# Fitting an Antibody to Ribonuclease VapC, Mutation by Mutation

The target is ribonuclease VapC from a Geodermatophilaceae bacterium, possibly one domain of a longer protein. VapC proteins are typically the toxin halves of bacterial toxin–antitoxin pairs. The binder is an antibody Fv, a heavy and a light variable domain. All structures and outcomes here come from computation, not from experiment.

Target sequence: MTRVLLDANVFLHAIGSDAVLRPACRRVLSMVEAGELVGEASALIVDEIVHVRNRRLGDRQQAVADGTAAAALCLLHPVAQEDVEAAMGLFVEAPRLQMRDAIHAAVARRYGLSVVLSRDRGFDGIPGLRRVDPADVEAIAALVAGSG

Starting binder, heavy then light: VH: QVQLQQSDAELVKPGASVKISCKASGYTYTNLAMHWAKQKPEQGLEWIGYIPPFTGITKYNEKFKGKATLTADKSSSTAYMQLNSLTSEDSAVYFCKRNGIGHWGQGTTLTVSS VL: DIQMTQSPASLSVSVGETVTITCRASENTDMFLAWYQQKQGKSPQLLVYAGDNLADGVPSRFSGSGSGTQYSLKINSLQSEDFGSYYCQHGFFSPSTFGGGTRLEIK

Co-folded model of the target and the binder:
Amino acid sequence: MTRVLLDANVFLHAIGSDAVLRPACRRVLSMVEAGELVGEASALIVDEIVHVRNRRLGDRQQAVADGTAAAALCLLHPVAQEDVEAAMGLFVEAPRLQMRDAIHAAVARRYGLSVVLSRDRGFDGIPGLRRVDPADVEAIAALVAGSG
Amino acid sequence: QVQLQQSDAELVKPGASVKISCKASGYTYTNLAMHWAKQKPEQGLEWIGYIPPFTGITKYNEKFKGKATLTADKSSSTAYMQLNSLTSEDSAVYFCKRNGIGHWGQGTTLTVSS
Amino acid sequence: DIQMTQSPASLSVSVGETVTITCRASENTDMFLAWYQQKQGKSPQLLVYAGDNLADGVPSRFSGSGSGTQYSLKINSLQSEDFGSYYCQHGFFSPSTFGGGTRLEIK
């Protein structure tokens, strides 16, 4: 099975309103739910999802429910001090990479993941990681076929 | 590969409670949510609810609020469903299903008989 | 909660026939619609996810279609092992629901 790192924005788009990204991200998450891809993430995605949803909704219970649903779908990896240290190095070297995404990348590398599902081009150029756009139907199909 | 092993069939009296278990094995992470469903003899499936062990914050089908209580033990990779105030309407096969896989546990038959 | 209306409730057919089962949701499911097969005495098994994607190992004679509130499962050239019950399900970010089921019986 192909193992992929899920960026928090995959979940946020799946519950958002973008006419292209909502259905694309929902399809990818359905593949993870079905076991056609092994979805993995750092625990930090829960923080991001809860933060964004609380700001958008003003409803703490619903924001936690959204973060919980995301966490319940994928294999969630802890964030250790060594991940933050590695992430600071990535952040300095990659000017388009946000610090939170650097942490996701560091965790992915420590757990042996080589693919990240994200629209954020900040993941491009990180050694050992290949970014795949969840809206790229052909690239996603190739990941699923390669897992078979 | 993930395997879901449910506890053995139960025969219980009306008014009692029962606790059905579902143990997940084959993966190292235990935060994936466990869903539960009910199927009465020769009837369809009803979703009961799910529990994500990460937060313990459950969601229930409204029909089963107060009837079912879902818990999880991360250290043993086991999810539990307790059914309270049992009646003959609770006689059914109960299935568990873990997120991220396409198959279910083998089912646990509950018979409530006076 | 989204209510799922599945039809027909039962269907008596012969091997080799083509069968279509439908599922209507009370509101837009945004492709979070799955189809399960359940053989008598067994647990449900995933056939189709996200409306139209076949699960790994499912024969190509099965296909899913639809979007929004209307979904169908089609079985071309039915085989003897295809008899059993079929369920649609909605779930993911909201409380999950099943359709009422379709019992597929040999004629």

Residues are numbered sequentially along each chain, not by an antibody scheme.

The site on the target combines helices with a short strand. Its middle is greasy: Ala69, Ala71, Ala72, Leu73 and Leu75, with Leu29 nearby. Around this lie charges, with Arg22, Arg26 and Arg27 on one side and Glu33 and Glu36 on another. In the starting model, the heavy chain covers the strand and reaches Glu33 through CDR-H3, while the light chain meets the arginines through CDR-L1 and CDR-L2.

Each trial below changes the template, meaning the best design so far. Mutations tried together are judged together, so no single one can be given the credit or the blame.

## Trial 1: heavy alanine in place of Gly100, light tyrosine in place of Met31, light leucine in place of Phe92

As long as these three mutations are included, the binder is predicted to outbind the template, so they are carried forward. In CDR-L1, Met31 hardly reaches the target, whereas Tyr31 lies against target Pro23 and Arg27. In CDR-L3, Leu92 keeps Phe92's contacts with Leu29 and Glu33 but gives up Leu73. Heavy Ala100 still hydrogen-bonds to Glu33 through its backbone. The broad aromatic face of Tyr31 probably helps, since it can cover both proline and arginine.

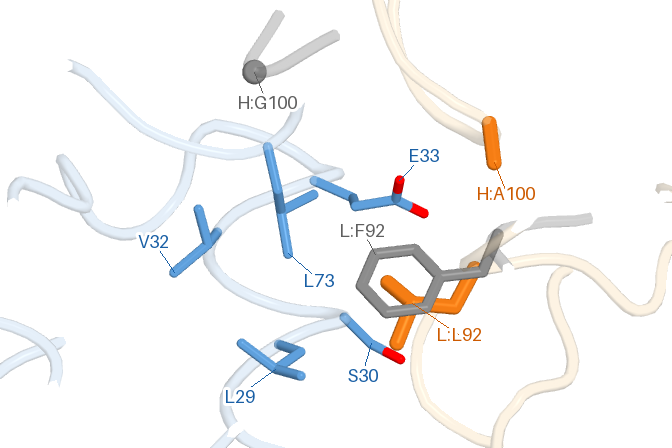
Light leucine in place of Phe92 and heavy alanine in place of Gly100, with the old side chains gray, the new ones orange, and target residues including Leu29, Glu33 and Leu73 blue. The close-ups each come from a single predicted structure, whose polar contacts are dashed; only those that persist from model to model count as bonds in the text.

## Trial 2: heavy valine in place of Asn31, heavy valine in place of Phe54, light histidine in place of Tyr31

The binder bearing these mutations is predicted to stick to the target worse than the template, which stays unchanged. In CDR-H1, Val31 mostly loses Asn31's contact with target Leu75. In CDR-H2, Val54 trades Ala71 for Leu76. Light His31 keeps Pro23 but lets go of Arg27. Heavy Tyr29 picks up Arg3, evidently not enough to compensate. A plausible reason is lost surface, as heavy Val54 and light His31 are smaller than the aromatic residues they replace.

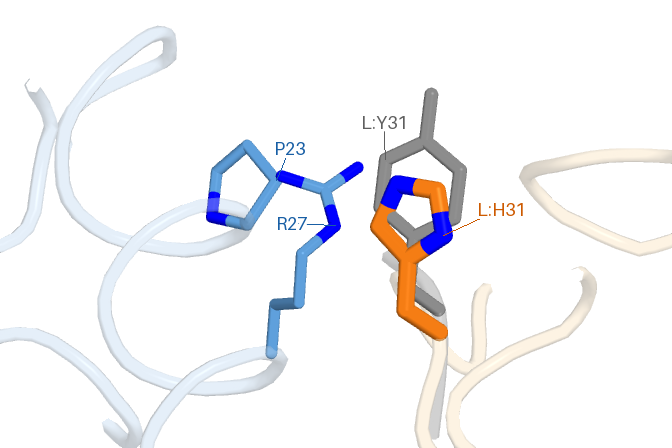
Light histidine in place of Tyr31, near target Pro23 and Arg27.

## Trial 3: heavy tryptophan in place of Pro52, heavy lysine in place of Gly102, light histidine in place of Asp30

If you make these mutations in this binder, predicted binding to the target goes down sharply, and the template stands. The model no longer places the binder reliably, so the new contacts can't be read. The old ones can: heavy Pro52 rests on target Ala72, heavy Gly102 lies near Glu33, and light Asp30 forms a salt bridge with Arg22. Histidine brings no negative charge to that arginine, which may be part of the trouble.

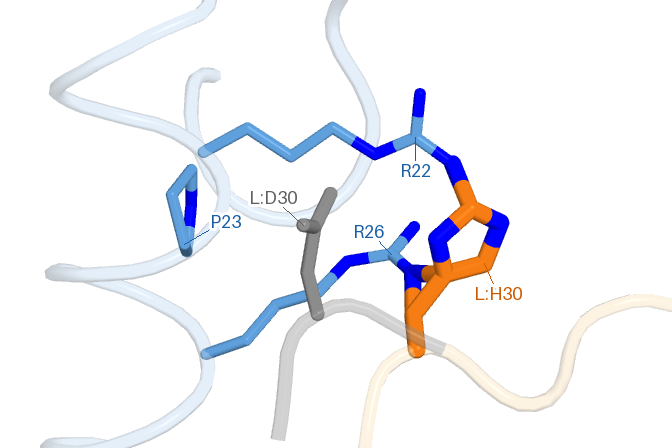
Light histidine in place of Asp30, near target Arg22, Pro23 and Arg26.

## Trial 4: heavy lysine in place of Asn99, light isoleucine in place of Asp30

In simulations of the complex with the target, this variant is predicted to bind far less favorably than the template, which is kept. Again the model settles on no dependable arrangement. In the template, the side chain of heavy Asn99, in CDR-H3, hydrogen-bonds to the backbone of Glu33, and light Asp30 pairs with Arg22. Isoleucine is uncharged and can't replace that salt bridge, a likely cost, though the share due to Lys99 is unknown.

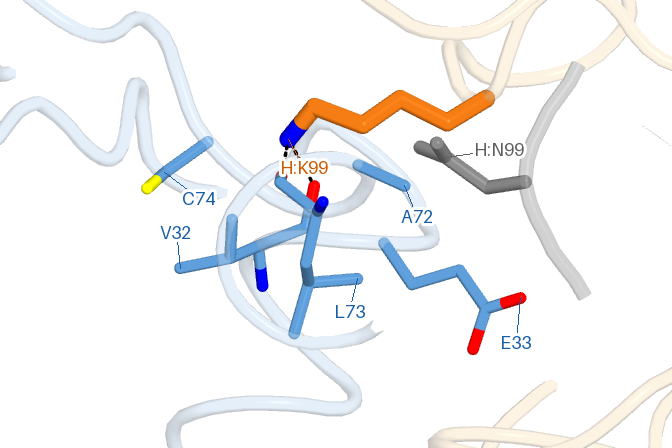
Heavy lysine in place of Asn99, near target Glu33, Ala72 and Leu73.

## Trial 5: light proline in place of Gly91, light methionine in place of Phe93

The binder is altered by these two CDR-L3 mutations. Its predicted grip on the target is thereby loosened, and the template remains. Phe93 sits among target Phe11, Ile15 and Ala69, but Met93 holds only Ile15. Pro91, like Gly91, makes little contact with Glu33. Heavy Asn99 also loses its packing on Glu33, while heavy Thr55 gains Thr68. The reduced greasy contact at position 93 is a reasonable suspect.

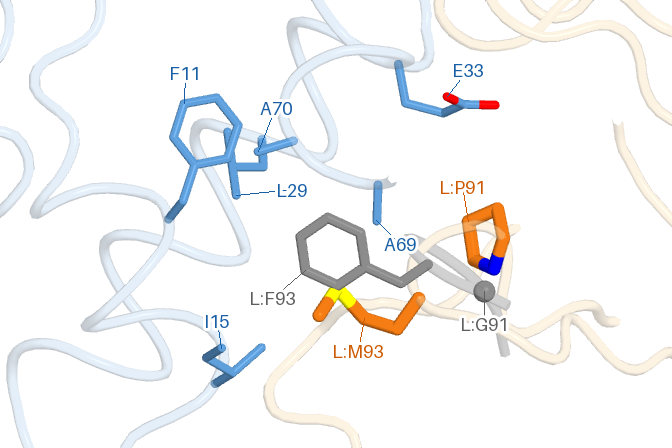
Light methionine in place of Phe93 and light proline in place of Gly91, near target Phe11, Ile15, Glu33 and Ala69.

## Trial 6: light tryptophan in place of Asp30, light histidine in place of Tyr31, light lysine in place of Tyr49

As long as these mutations are included, the binder is predicted to underperform the template by a wide margin, so none is kept. No trustworthy arrangement emerges. The template has Asp30 paired with target Arg22, Tyr31 against Pro23 and Arg27, and the framework residue Tyr49 against Met31, Ala34 and Glu36. Tryptophan offers Arg22 size but no negative charge, which may explain some of the loss.

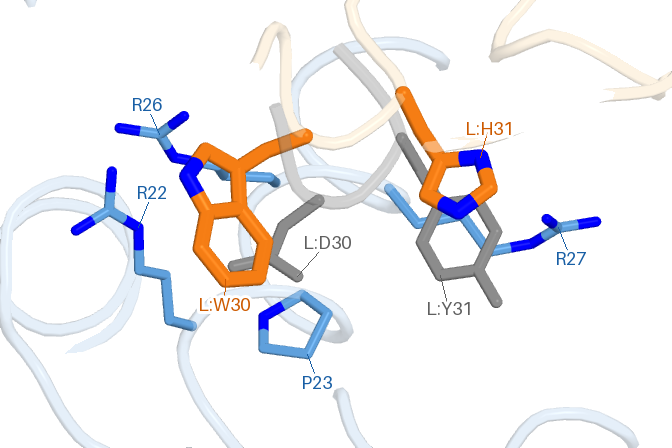
Light tryptophan in place of Asp30 and light histidine in place of Tyr31, near target Arg22, Pro23, Arg26 and Arg27.

## Trial 7: heavy serine in place of Ile101, heavy serine in place of Gly102

The binder bearing these two CDR-H3 mutations is predicted to stick to the target better than the template, and it becomes the new one. Ile101 packs on target Ser30, Glu33 and Ala34. Ser101 instead pairs backbone to backbone with Glu33, and Ser102 does the same with Ala34. Heavy Lys97 now forms a salt bridge with Glu33, and heavy Leu32 gains Leu75. Small, polar serine probably suits this edge beside a charged glutamate better than greasy isoleucine.

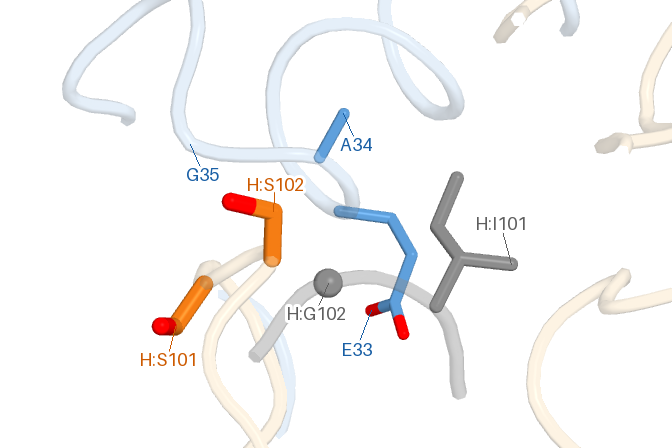
Heavy serines in place of Ile101 and Gly102, near target Glu33, Ala34 and Gly35, with the old binder laid onto the new pose.

## Trial 8: heavy aspartate in place of Ser101, light isoleucine in place of Tyr31, light lysine in place of Ala55

If you make these mutations in this binder, predicted binding to the target goes down, and the template holds. Lys55, in CDR-L2, gains a salt bridge with target Glu36 and a hydrogen bond to the backbone of Ala34. Yet Ile31 leaves Pro23 and Arg27 for Arg26, and heavy Ala100 loses its backbone pairing with Glu33. Asp101 keeps its own backbone pairing there, but it puts a negative charge near a negative residue, a probable penalty.

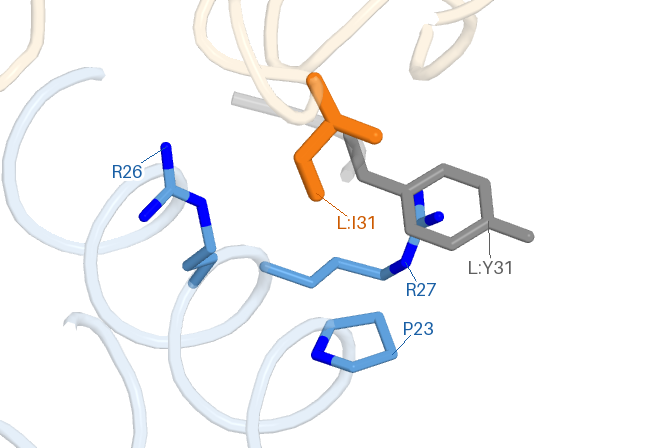
Light isoleucine in place of Tyr31, near target Pro23, Arg26 and Arg27.

## Trial 9: heavy glutamate in place of Lys97, heavy tryptophan in place of Ser101, light histidine in place of Phe32

In simulations of the complex with the target, this variant is predicted to bind less favorably than the template, which stays. Trp101 reaches target Met1 and Gly35, and light His32 gains a hydrogen bond to Glu33 while losing Leu29. Heavy Asn31, however, drops its hydrogen bonds to the backbones of Ala71 and Cys74. Glu97 gives up Lys97's salt bridge with Glu33, and swapping an attractive charge for a like one is the likeliest harm.

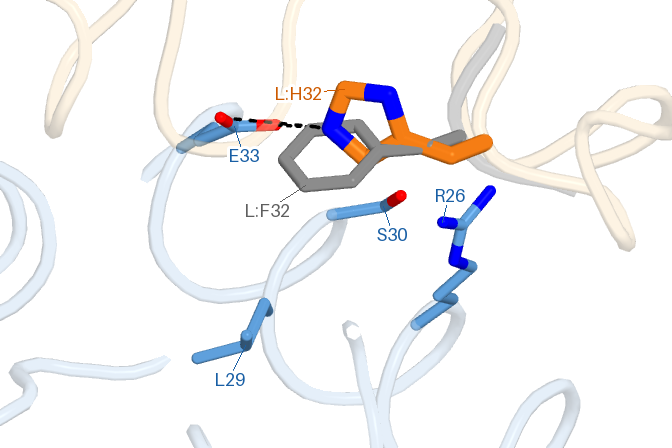
Light histidine in place of Phe32, near target Arg26, Leu29, Ser30 and Glu33.

## Trial 10: heavy valine in place of Ala33, heavy leucine in place of Ile57, light proline in place of Asp56

The binder is altered by these three mutations. Its predicted grip on the target is thereby greatly loosened, and the template is retained. Light Pro56 packs on target Glu36, where Asp56 had brought a like charge close. Leu57 touches Val64 and Thr68 as lightly as Ile57 did. In CDR-H1, Val33 loses Ala33's backbone pairing with Ala72, and neighboring Leu32 leaves Leu73, Cys74 and Leu75. Valine's extra bulk may be what disturbs this close contact.

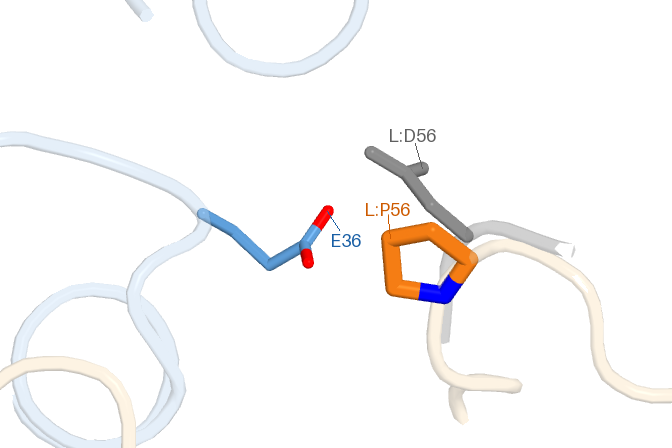
Light proline in place of Asp56, near target Glu36.

## Trial 11: heavy alanine in place of Asn99, light glycine in place of Phe32

As long as these two mutations are included, the binder is predicted to outbind the template, so both carry forward. Ala99 gives up Asn99's hydrogen bond to the backbone of target Ala72 and its packing on Leu73. Gly32 gives up most of Phe32's contact with Arg26, Leu29 and Ser30. The one listed gain is a hydrogen bond from light His90 to Arg26. These contacts don't account for the improvement.

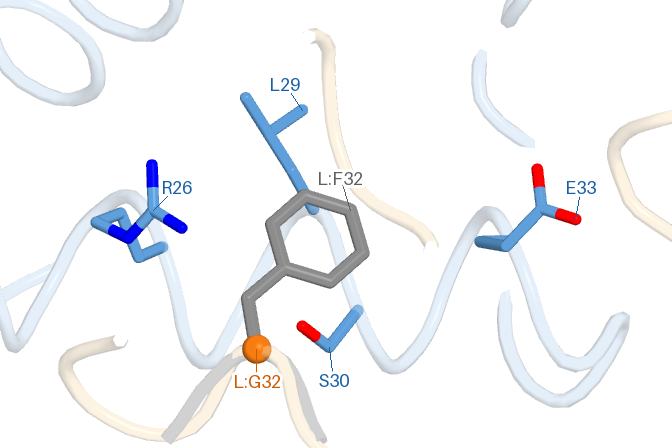
Light glycine in place of Phe32, near target Arg26, Leu29, Ser30 and Glu33.

## Trial 12: heavy glutamine in place of Tyr29, heavy tryptophan in place of Leu32, heavy tyrosine in place of Ala100

The binder bearing these mutations is predicted to stick to the target far worse than the template, which is unchanged. Gln29 still packs on target Leu75, but Trp32 loses Leu32's hold on Leu73, Cys74 and Leu75. Tyr100 moves onto Leu73 and forfeits the backbone hydrogen bond to Glu33. Heavy Ala33 also loses its backbone pairing with Ala72. The two large aromatic side chains are probably too bulky for this close-packed region.

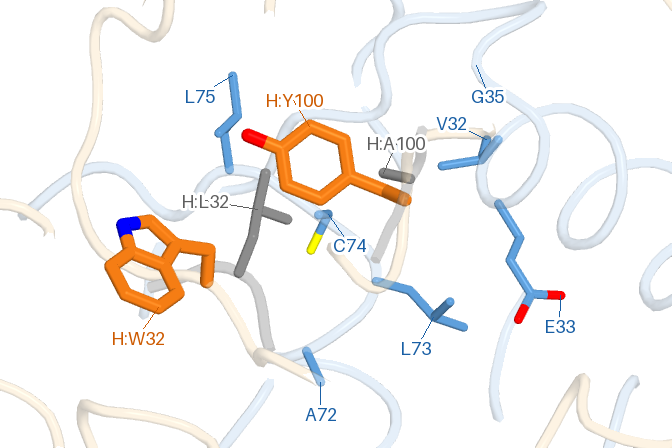
Heavy tyrosine in place of Ala100 and heavy tryptophan in place of Leu32, near target Val32, Glu33, Leu73 and Leu75.

## Trial 13: heavy isoleucine in place of Phe54, heavy isoleucine in place of Ser101, light tyrosine in place of Phe93

If you make these mutations in this binder, predicted binding to the target goes down, and the template stays. Ile54 only grazes target Ala71 and Leu76, which Phe54 had covered. Ile101 loses Ser101's backbone pairing with Glu33. Light Tyr93 keeps Ala14, Ile15 and Leu29 but loses Phe11 and Ala69. The smaller greasy surface at heavy position 54 may contribute.

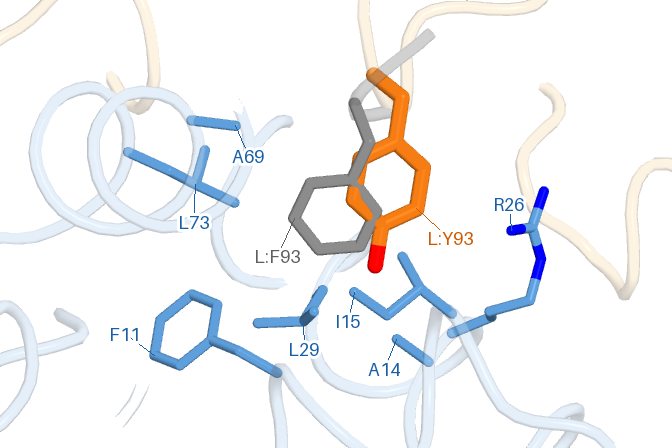
Light tyrosine in place of Phe93, near target Phe11, Ala14, Ile15, Leu29 and Ala69.

## Trial 14: heavy asparagine in place of Thr55, light leucine in place of Phe93, light leucine in place of Ser94

In simulations of the complex with the target, this variant is predicted to bind more favorably than the template and replaces it. Asn55, in CDR-H2, gains a hydrogen bond to target Thr68, and neighboring Phe54 now packs on Thr68 and Ala72. Light Leu93 keeps only faint contact with Ile15 and Arg26, and Leu94, like Ser94, has no steady contact. Light His90 loses its hydrogen bond to Arg26. The polar match between Asn55 and Thr68 may help, but the light-chain losses leave the result only partly explained.

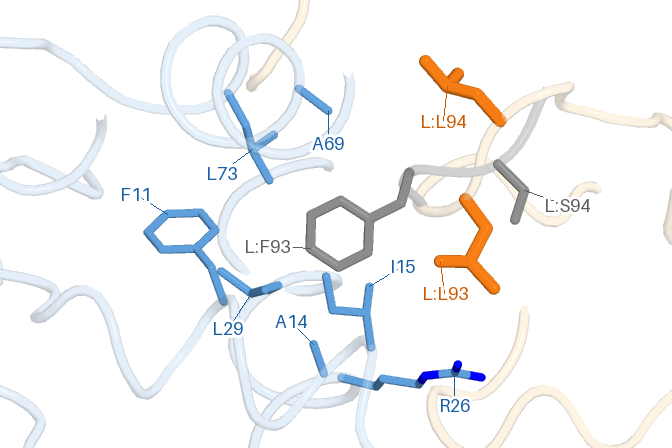
Light leucines in place of Phe93 and Ser94, near target Phe11, Ile15, Arg26, Leu29 and Ala69.

## The resulting binder

The variant from Trial 14 is the best overall, and it is predicted to bind far better than the starting design.

Final binder, heavy then light: VH: QVQLQQSDAELVKPGASVKISCKASGYTYTNLAMHWAKQKPEQGLEWIGYIPPFNGITKYNEKFKGKATLTADKSSSTAYMQLNSLTSEDSAVYFCKRAASSHWGQGTTLTVSS VL: DIQMTQSPASLSVSVGETVTITCRASENTDYGLAWYQQKQGKSPQLLVYAGDNLADGVPSRFSGSGSGTQYSLKINSLQSEDFGSYYCQHGLLLPSTFGGGTRLEIK

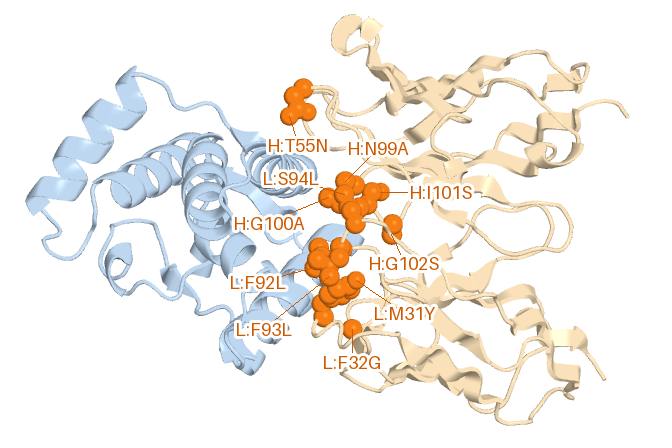
The whole final complex, with the target pale blue, the binder pale orange, and the side chains that differ from the start shown as orange spheres.

## What this target wants from a binder

The predictions favor a heavy chain that lies close along the target's strand. Keep Asn31 for its hydrogen bonds to the strand's backbone, Leu32 and Phe54 for greasy contact, and small Ala33 for its backbone pairing with Ala72. Asparagine at heavy 55 suits Thr68.

Near Glu33, they favor lysine at heavy 97 and small residues at 99 to 102: alanine, alanine, serine, serine. Lysine at 99 or 102, tyrosine at 100, and aspartate, tryptophan or isoleucine at 101 all appear in losing combinations.

On the light chain, Asp30 answers Arg22, and all three of its uncharged or mostly uncharged replacements came with large predicted losses. Asp52 pairs with Arg27. Tyr31 and Tyr49 are worth keeping for their broad contact. Leucine is favored at 92 and 93, and glycine at 32, although the contacts don't show why 32 and 93 do well with less. Asp56 still sits near the like-charged Glu36; proline there came with a large loss, but in company, so that position remains open.

Avoid bulk against the strand, negative charge beside Glu33, and the loss of negative charge beside Arg22. Because every trial combined mutations, these are leanings to test one at a time, not settled rules.